# Side-chain changes in a nanobody designed against a YcfA family protein

The target is a bacterial YcfA family protein.

Target sequence: MSPRLPNITAKEAASAFAKAGFKLVGQRGSHARMKNAEGVQIVIPMHTGDIKRPLLKAAIKQAGLTETEFRKLL

Starting nanobody, numbered sequentially along the chain: QVQLVESGGGSVQAGGSLRLSCVASGDTSSINAMGWFRQAPGKEREGVAALWVLIGRTYYADSVKGRFTVSLDNAKNTVYLQMNSLKPEDTALYYCAAATGNVWDILSPSEYDYWGQGTQVTVSA

A model of the two together, with the target as the first chain:
Amino acid sequence: MSPRLPNITAKEAASAFAKAGFKLVGQRGSHARMKNAEGVQIVIPMHTGDIKRPLLKAAIKQAGLTETEFRKLL
Amino acid sequence: QVQLVESGGGSVQAGGSLRLSCVASGDTSSINAMGWFRQAPGKEREGVAALWVLIGRTYYADSVKGRFTVSLDNAKNTVYLQMNSLKPEDTALYYCAAATGNVWDILSPSEYDYWGQGTQVTVSA
């Protein structure tokens, strides 16, 4: 069985993506945008509380990471 | 505080191979990226090969792709650079480096906090 992603906040997700080379490049309303040096962009919903799991999984996929890789960044 | 010690440099004829090693010690759990950099006389230090420690993904300068391989042995806190098909242009002082902060451009020397002493690689025609 693969371990499930934990419930995490937007801040925790942004910190994890930063360890893989993403940096915050802007925020528009409730959405933060991060980008890496290759030009890959991801969007992180900045709502209070934990990120909804489907949105977190989408961000991980946009970043080009597997969920296994992302968990190593937490 | 991280300490890095390189080894494996030497002289070799063009077409030859060398394997560089870099042992990290100290607060190694804080390292986010490790890489190899080189500086030839009269040139600026340039990135050669590097990896994101936590996920293991590797990146290479275009000039060494297909010839050099960077790898990490987590159990030994050791990063390697296997250098094959060496050319005289590869002659340089090779440095191991580690970054504990977040890294944008993994092949940029300015992103790295800790550096080894360097090991000389000399490739004769």

All structures and binding effects described here are predictions from modelled interfaces, not measurements.

## Isoleucine 55 to valine

The first design changes isoleucine 55 to valine in the nanobody's CDR2, where Ile55 rests against Glu69 and Leu73 of a target helix. Predicted affinity falls sharply, and the starting design remains the parent sequence. The model finds no reliable binding position. Valine is one carbon shorter, so the site may need the full reach of isoleucine.

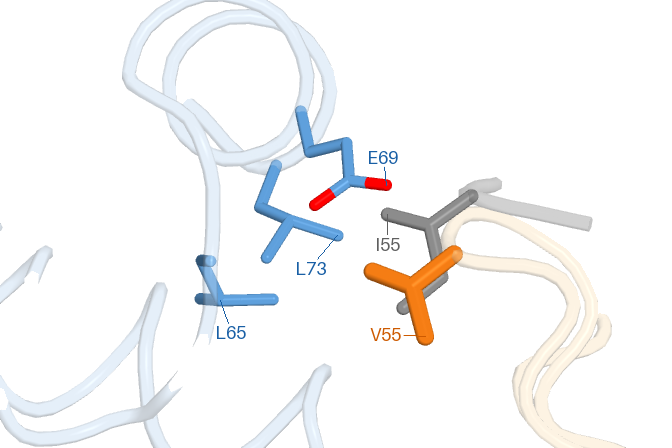
Isoleucine 55 to valine near target Leu65, Glu69 and Leu73, with the old side chain gray, the new one orange and target residues blue. These views use one predicted model apiece and draw its polar contacts as dashes; the text follows the consensus of the predictions, so the two can differ.

## Tryptophan 104 to glutamate

In CDR3, Trp104 lies across target Lys23, Lys35, Asn36 and Ala37. Changing it to glutamate is predicted to be severely damaging, and the change is dropped. No dependable complex emerges. Although nearby lysines might attract an acid, a broad ring probably matters more here than complementary charge.

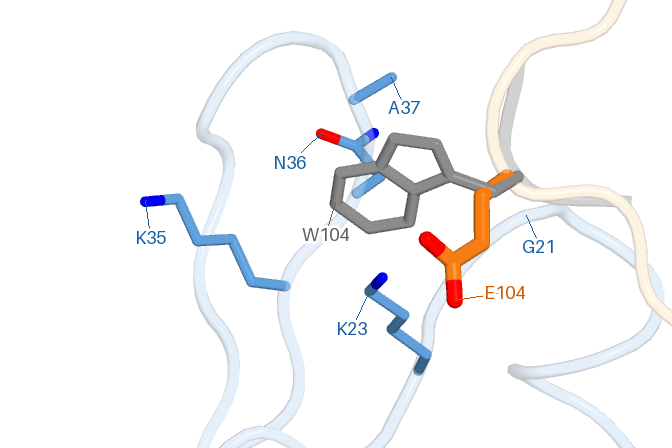
Tryptophan 104 to glutamate, laid onto the earlier pose beside target Gly21, Lys23, Lys35, Asn36 and Ala37.

## Tryptophan 52 to phenylalanine

Trp52 of CDR2 covers target Lys19, Ala20 and Gly21, where a helix gives way to a loop. With phenylalanine in its place, the nanobody is more likely to bind, by the model, and this design becomes the parent sequence. Phe52 keeps Ala20 and Gly21 but releases Lys19, while the binder's Trp104 gains a hydrogen bond to the backbone of target Lys35. The smaller ring may let the surfaces settle together more comfortably.

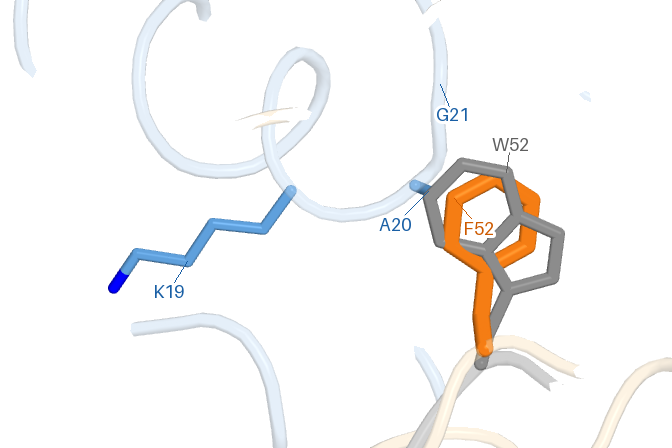
Tryptophan 52 to phenylalanine beside target Lys19, Ala20 and Gly21.

## Phenylalanine 52 to aspartate

The next design changes phenylalanine 52, the ring against target Ala20 and Gly21, to aspartate. This is predicted to destabilize the complex greatly, so Phe52 stays. The variant cannot be placed with confidence. Alanine and glycine offer no charged partner, which probably makes a carboxylate costly to bury.

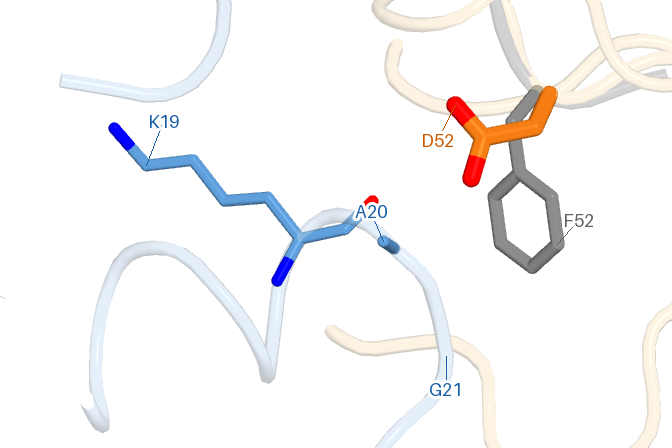
Phenylalanine 52 to aspartate, laid onto the earlier pose near target Lys19, Ala20 and Gly21.

## Aspartate 105 to asparagine

Asp105 in CDR3 only grazes target Ala37. Changing it to asparagine is predicted to be tolerated, with no clear gain, and the parent sequence is kept. Asn105 makes the same faint contact, suggesting that the negative charge contributes little.

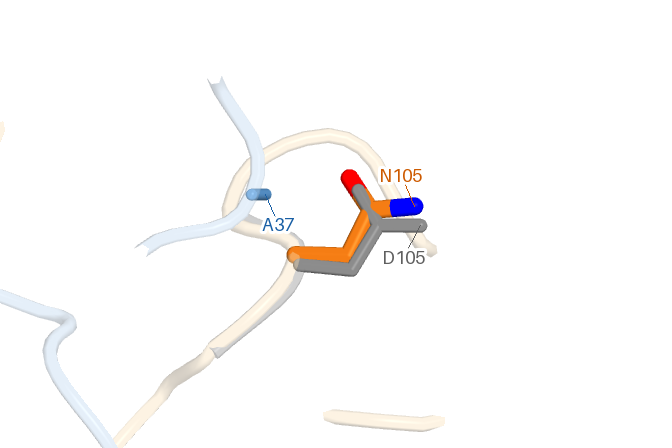
Aspartate 105 to asparagine next to target Ala37.

## Arginine 57 to tyrosine

Arg57 in CDR2 forms a salt bridge with target Glu69 and a hydrogen bond to the backbone of target Gly64. A change to tyrosine is expected to reduce affinity greatly and is not kept. The model gives no trustworthy arrangement of the chains. Tyrosine can donate a hydrogen bond, but it lacks the charged guanidinium group that seems to tie the target's loop and helix to the binder.

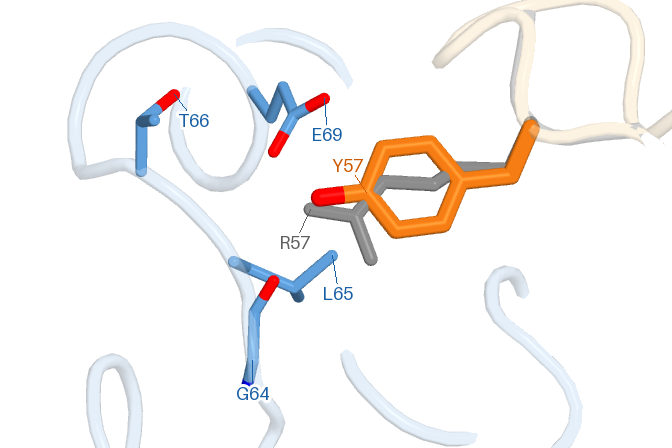
Arginine 57 to tyrosine, laid onto the earlier pose by target Gly64, Leu65, Thr66 and Glu69.

## Arginine 57 to serine and aspartate 105 to glutamate

This design changes arginine 57 to serine and aspartate 105 to glutamate. The original residues respectively hold target Gly64 and Glu69 and brush target Ala37. Predicted affinity falls steeply, and both changes are discarded. No binding position is well supported. Serine, short and neutral, is the likelier cause, although the two effects cannot be separated.

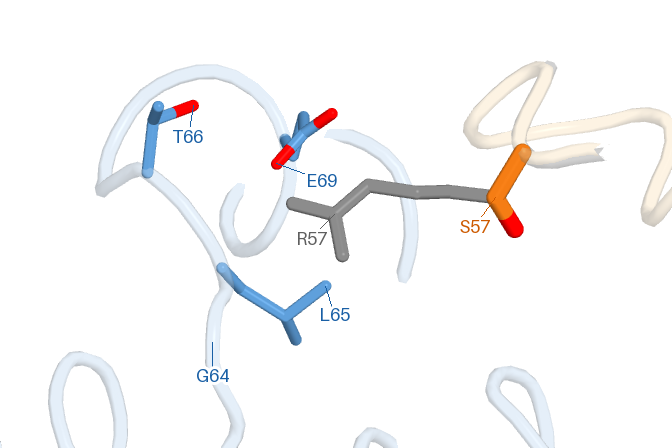
Arginine 57 to serine, laid onto the earlier pose near target Gly64, Leu65, Thr66 and Glu69.

## Leucine 54 to isoleucine and arginine 57 to serine

Here leucine 54, a CDR2 residue touching target Leu73, changes to isoleucine, and arginine 57, the partner of target Gly64 and Glu69, changes to serine. By the model, the pair is far less likely to bind, leaving the parent sequence in place. The complex is again unresolved. Losing the arginine could account for this, so little can be concluded about isoleucine at position 54.

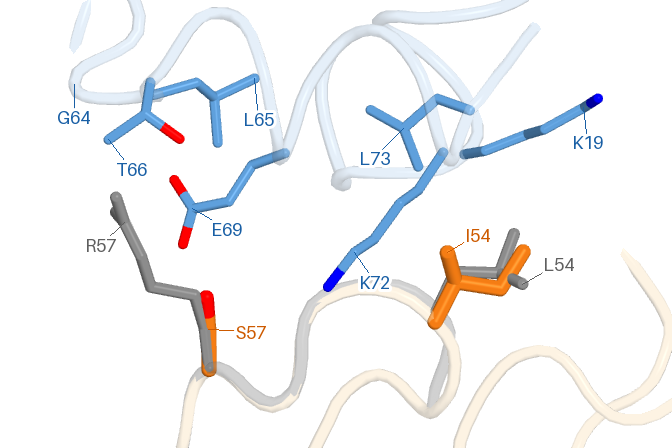
Leucine 54 to isoleucine and arginine 57 to serine, laid onto the earlier pose among target residues including Gly64, Glu69 and Leu73.

## Tyrosine 59 to arginine and alanine 99 to serine

Tyr59 in CDR2 leans on Glu38 in a target loop, whereas Ala99 in CDR3 has no lasting target contact. Changing tyrosine 59 to arginine and alanine 99 to serine is predicted to be advantageous, and both enter the parent sequence. Arg59 keeps the contact with Glu38 and adds a salt bridge, and the binder's Asp105 now sits against target Ala37. Ser99 stays clear of the target. The charge pair is a plausible explanation, but this design alone cannot assign the credit.

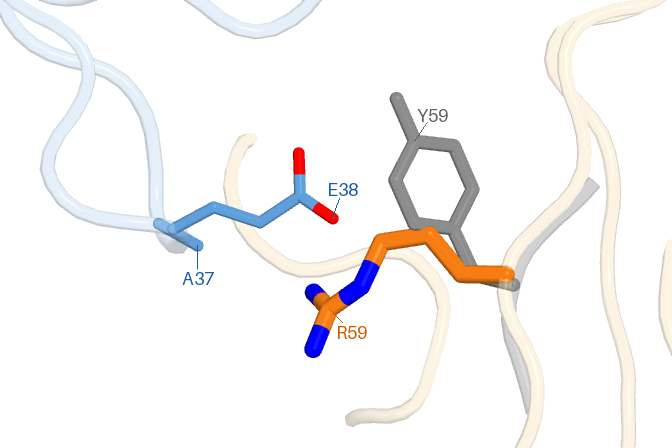
Tyrosine 59 to arginine beside target Ala37 and Glu38.

## Arginine 59 to alanine

Changing arginine 59 to alanine replaces the partner of target Glu38 while retaining the binder's Ser99. Predicted affinity falls, so the arginine is retained. Ala59 makes no persistent contact with the target. This supports a contribution from Arg59 itself, through its reach, its charge or both.

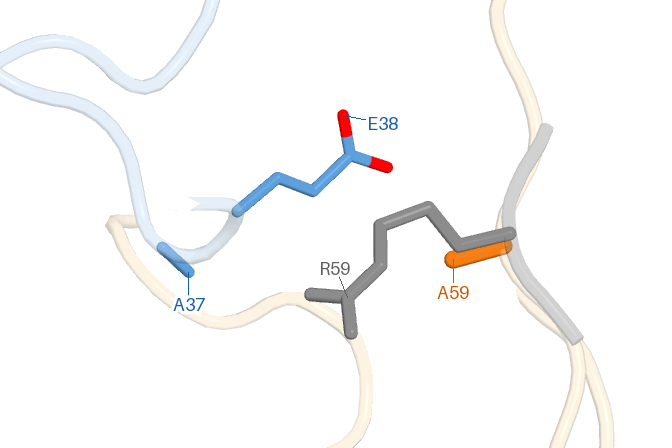
Arginine 59 to alanine near target Ala37 and Glu38.

## Phenylalanine 52 to tyrosine

Changing phenylalanine 52 to tyrosine adds a hydroxyl to the ring facing target Ala20 and Gly21. The change is predicted to destabilize the complex and is set aside. Tyr52 touches the same residues, so the contacts do not explain the loss. The hydroxyl may be poorly accommodated where it gains no hydrogen bond to the target.

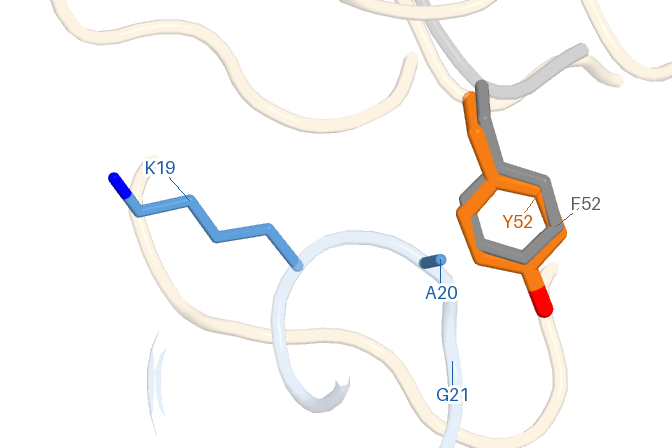
Phenylalanine 52 to tyrosine alongside target Lys19, Ala20 and Gly21.

## Asparagine 102 to proline

In the parent sequence, Asn102 of CDR3 nestles against Ala18 and Lys19 of a target helix. A change to proline is expected to reduce affinity, and Asn102 stays. Pro102 only skims Ala18 and loses Lys19. Proline restricts the backbone and lacks an amide hydrogen, which may keep the loop from following the helix surface.

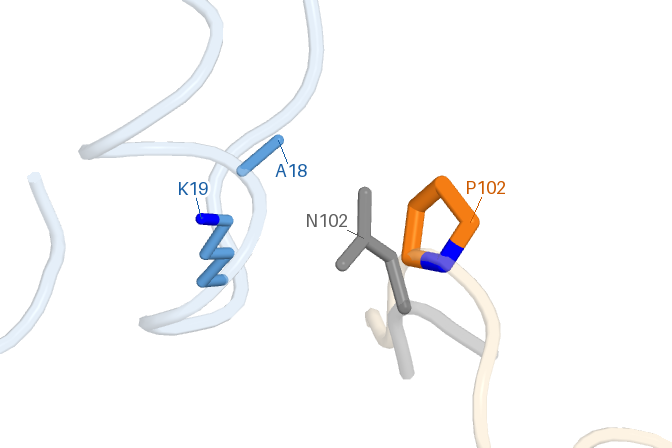
Asparagine 102 to proline near target Ala18 and Lys19.

## Tryptophan 104 to tyrosine

Trp104 now contacts target Lys23, Asn36 and Ala37 and hydrogen-bonds to the backbone of Lys35. Changing it to tyrosine is expected to enhance affinity, and this design becomes the parent sequence. Tyr104 preserves the packing but bonds to the backbone of target Asn36 instead. It seems to supply the ring that glutamate lacks, together with a donor well placed for this target strand.

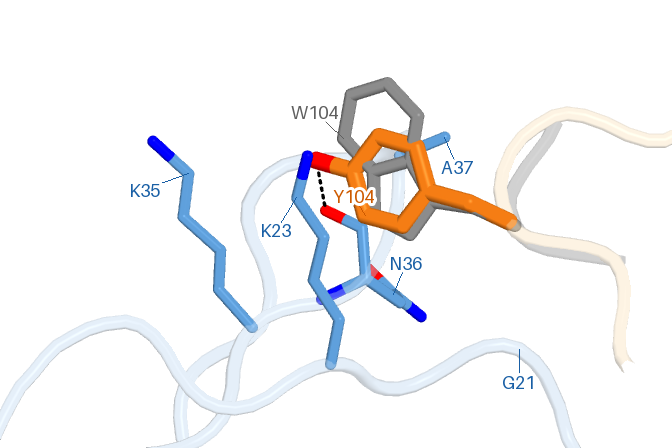
Tryptophan 104 to tyrosine beside target Gly21, Lys23, Lys35, Asn36 and Ala37.

## Arginine 59 to phenylalanine

Arg59, which both touches target Glu38 and pairs with its charge, changes to phenylalanine. The design is less likely to bind, by the model, and is not carried forward. Phe59 still lies against Glu38 but cannot form the salt bridge. Taken with the alanine result, this suggests that bulk alone does not replace the positive charge.

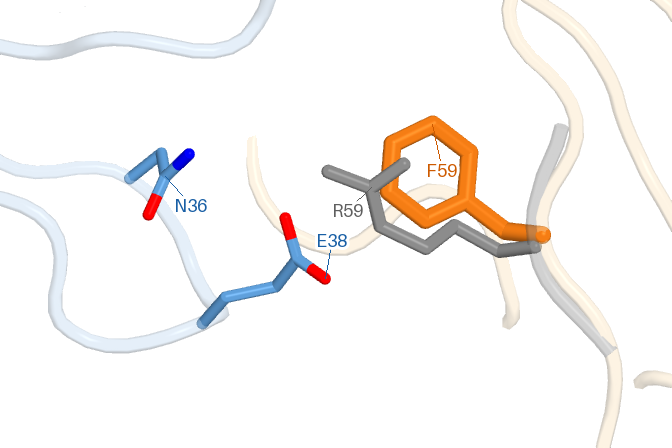
Arginine 59 to phenylalanine near target Asn36 and Glu38.

## Valine 103 to asparagine

Val103 in CDR3 makes only glancing contact with target Gly21. Changing it to asparagine is predicted to be damaging, so valine remains. Asn103 lightly brushes target Ala18 and Gly21, which does little to explain the result. Valine may instead help to shape the loop.

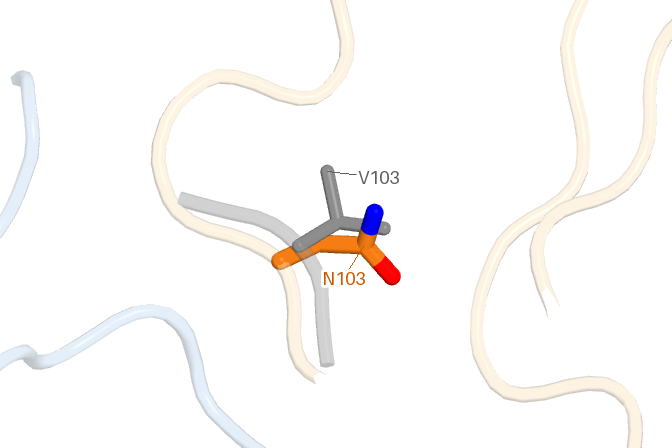
Valine 103 to asparagine, with no target residue close enough to be drawn.

## Valine 103 to tyrosine

Another design changes valine 103, at the fringe of target Gly21, to tyrosine. Predicted affinity falls substantially, and the parent sequence stands. Tyr103 lies against target Lys19 and hydrogen-bonds to its backbone, but the binder's Asn102 loses target Ala18. The large ring may displace CDR3, illustrating how a new hydrogen bond can accompany a poorer predicted interface.

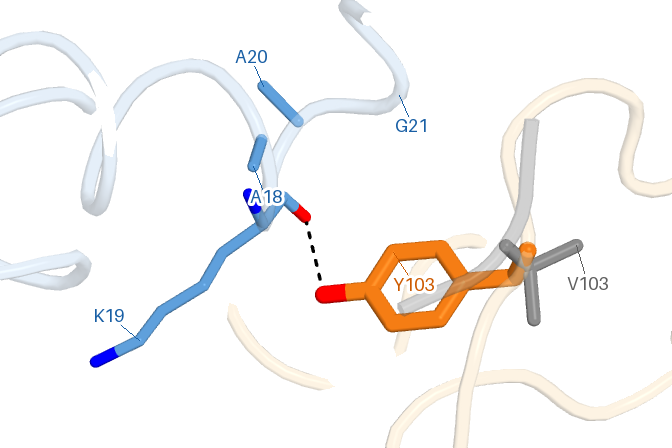
Valine 103 to tyrosine beside target Ala18, Lys19, Ala20 and Gly21.

## Arginine 57 to tyrosine alongside Arg59, Ser99 and Tyr104

The change of arginine 57 to tyrosine is repeated in the current parent sequence, where Arg57 still engages target Gly64 and Glu69. It is predicted to be highly damaging and is again rejected. No credible complex results, so the gains elsewhere apparently cannot offset the loss of this arginine.

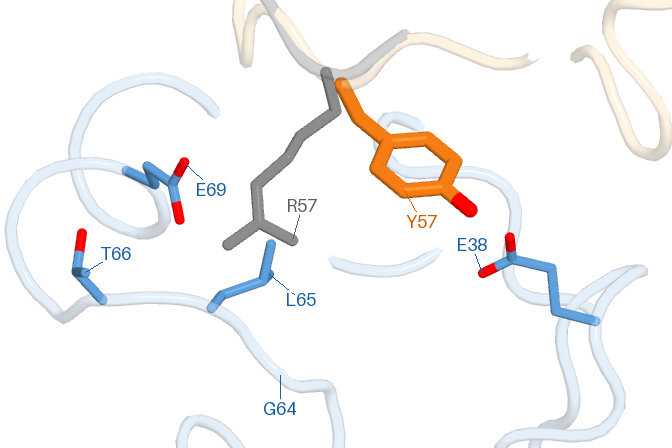
Arginine 57 to tyrosine, laid onto the earlier pose near target Glu38, Gly64, Leu65, Thr66 and Glu69.

## Phenylalanine 52 to leucine and tyrosine 104 to phenylalanine

This design changes phenylalanine 52 to leucine and tyrosine 104 to phenylalanine. Phe52 covers target Ala20 and Gly21, while Tyr104 contacts target Lys23, Asn36 and Ala37 and bonds to the Asn36 backbone. The combination is expected to reduce affinity, and neither change is adopted. Leu52 reaches only Ala20, and Phe104 keeps its packing but, lacking a hydroxyl, loses the hydrogen bond. Either loss could be responsible.

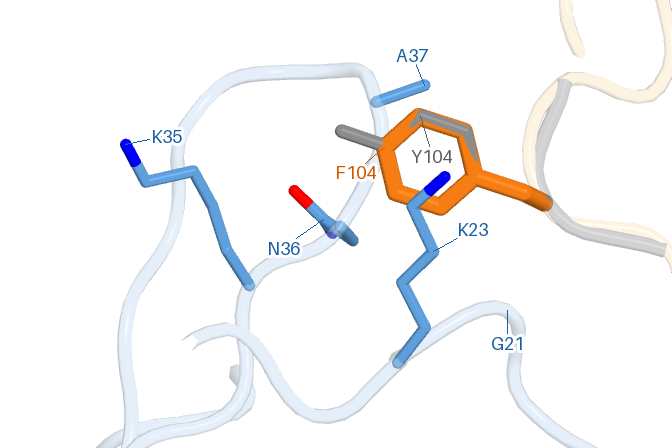
Tyrosine 104 to phenylalanine beside target Gly21, Lys23, Lys35, Asn36 and Ala37.

## What the predictions favor

The best design combines tryptophan 52 to phenylalanine, tyrosine 59 to arginine, alanine 99 to serine and tryptophan 104 to tyrosine. Its interface is modelled with confidence, and it is far more likely to bind than the starting nanobody, by the model.

Final sequence: QVQLVESGGGSVQAGGSLRLSCVASGDTSSINAMGWFRQAPGKEREGVAALFVLIGRTRYADSVKGRFTVSLDNAKNTVYLQMNSLKPEDTALYYCAASTGNVYDILSPSEYDYWGQGTQVTVSA

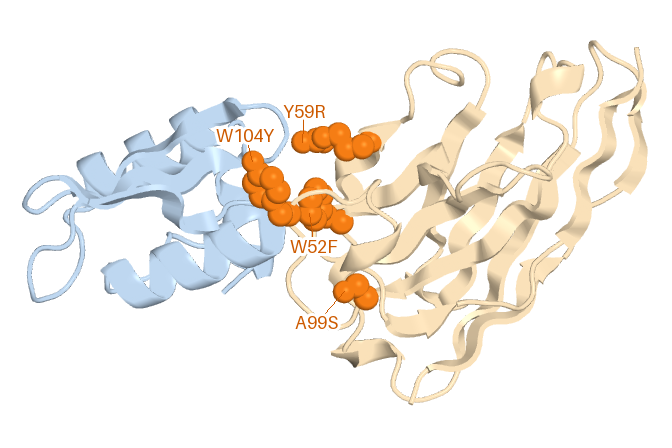
The whole final complex, with the target pale blue, the binder pale orange and side chains that differ from the start as orange spheres.

The predictions favor a binder that meets the target's acidic residues with arginines. Arg57 pairs with target Glu69 and bonds to the Gly64 backbone, and every design without it fares much worse. Arg59 pairs with target Glu38.

Around these charges, the model prefers closely fitted packing. Position 52 favors a plain phenyl ring over target Ala20 and Gly21, and position 104 favors tyrosine, whose ring covers target Lys23, Asn36 and Ala37 while it bonds to the Asn36 backbone. The aliphatic Leu54 and Ile55 meet target Leu73, with Leu54 also reaching Lys19 and Ile55 reaching Glu69. Asn102 supplies the contact with target Ala18, next to a compact Val103. Position 105 tolerates asparagine, and the contribution of Ser99 is unresolved.

The changes to avoid, according to the predictions, are neutral replacements for either arginine, acids at 52 or 104, a larger or hydroxylated ring at 52, shortening Ile55, proline at 102, and polar or bulky residues at 103.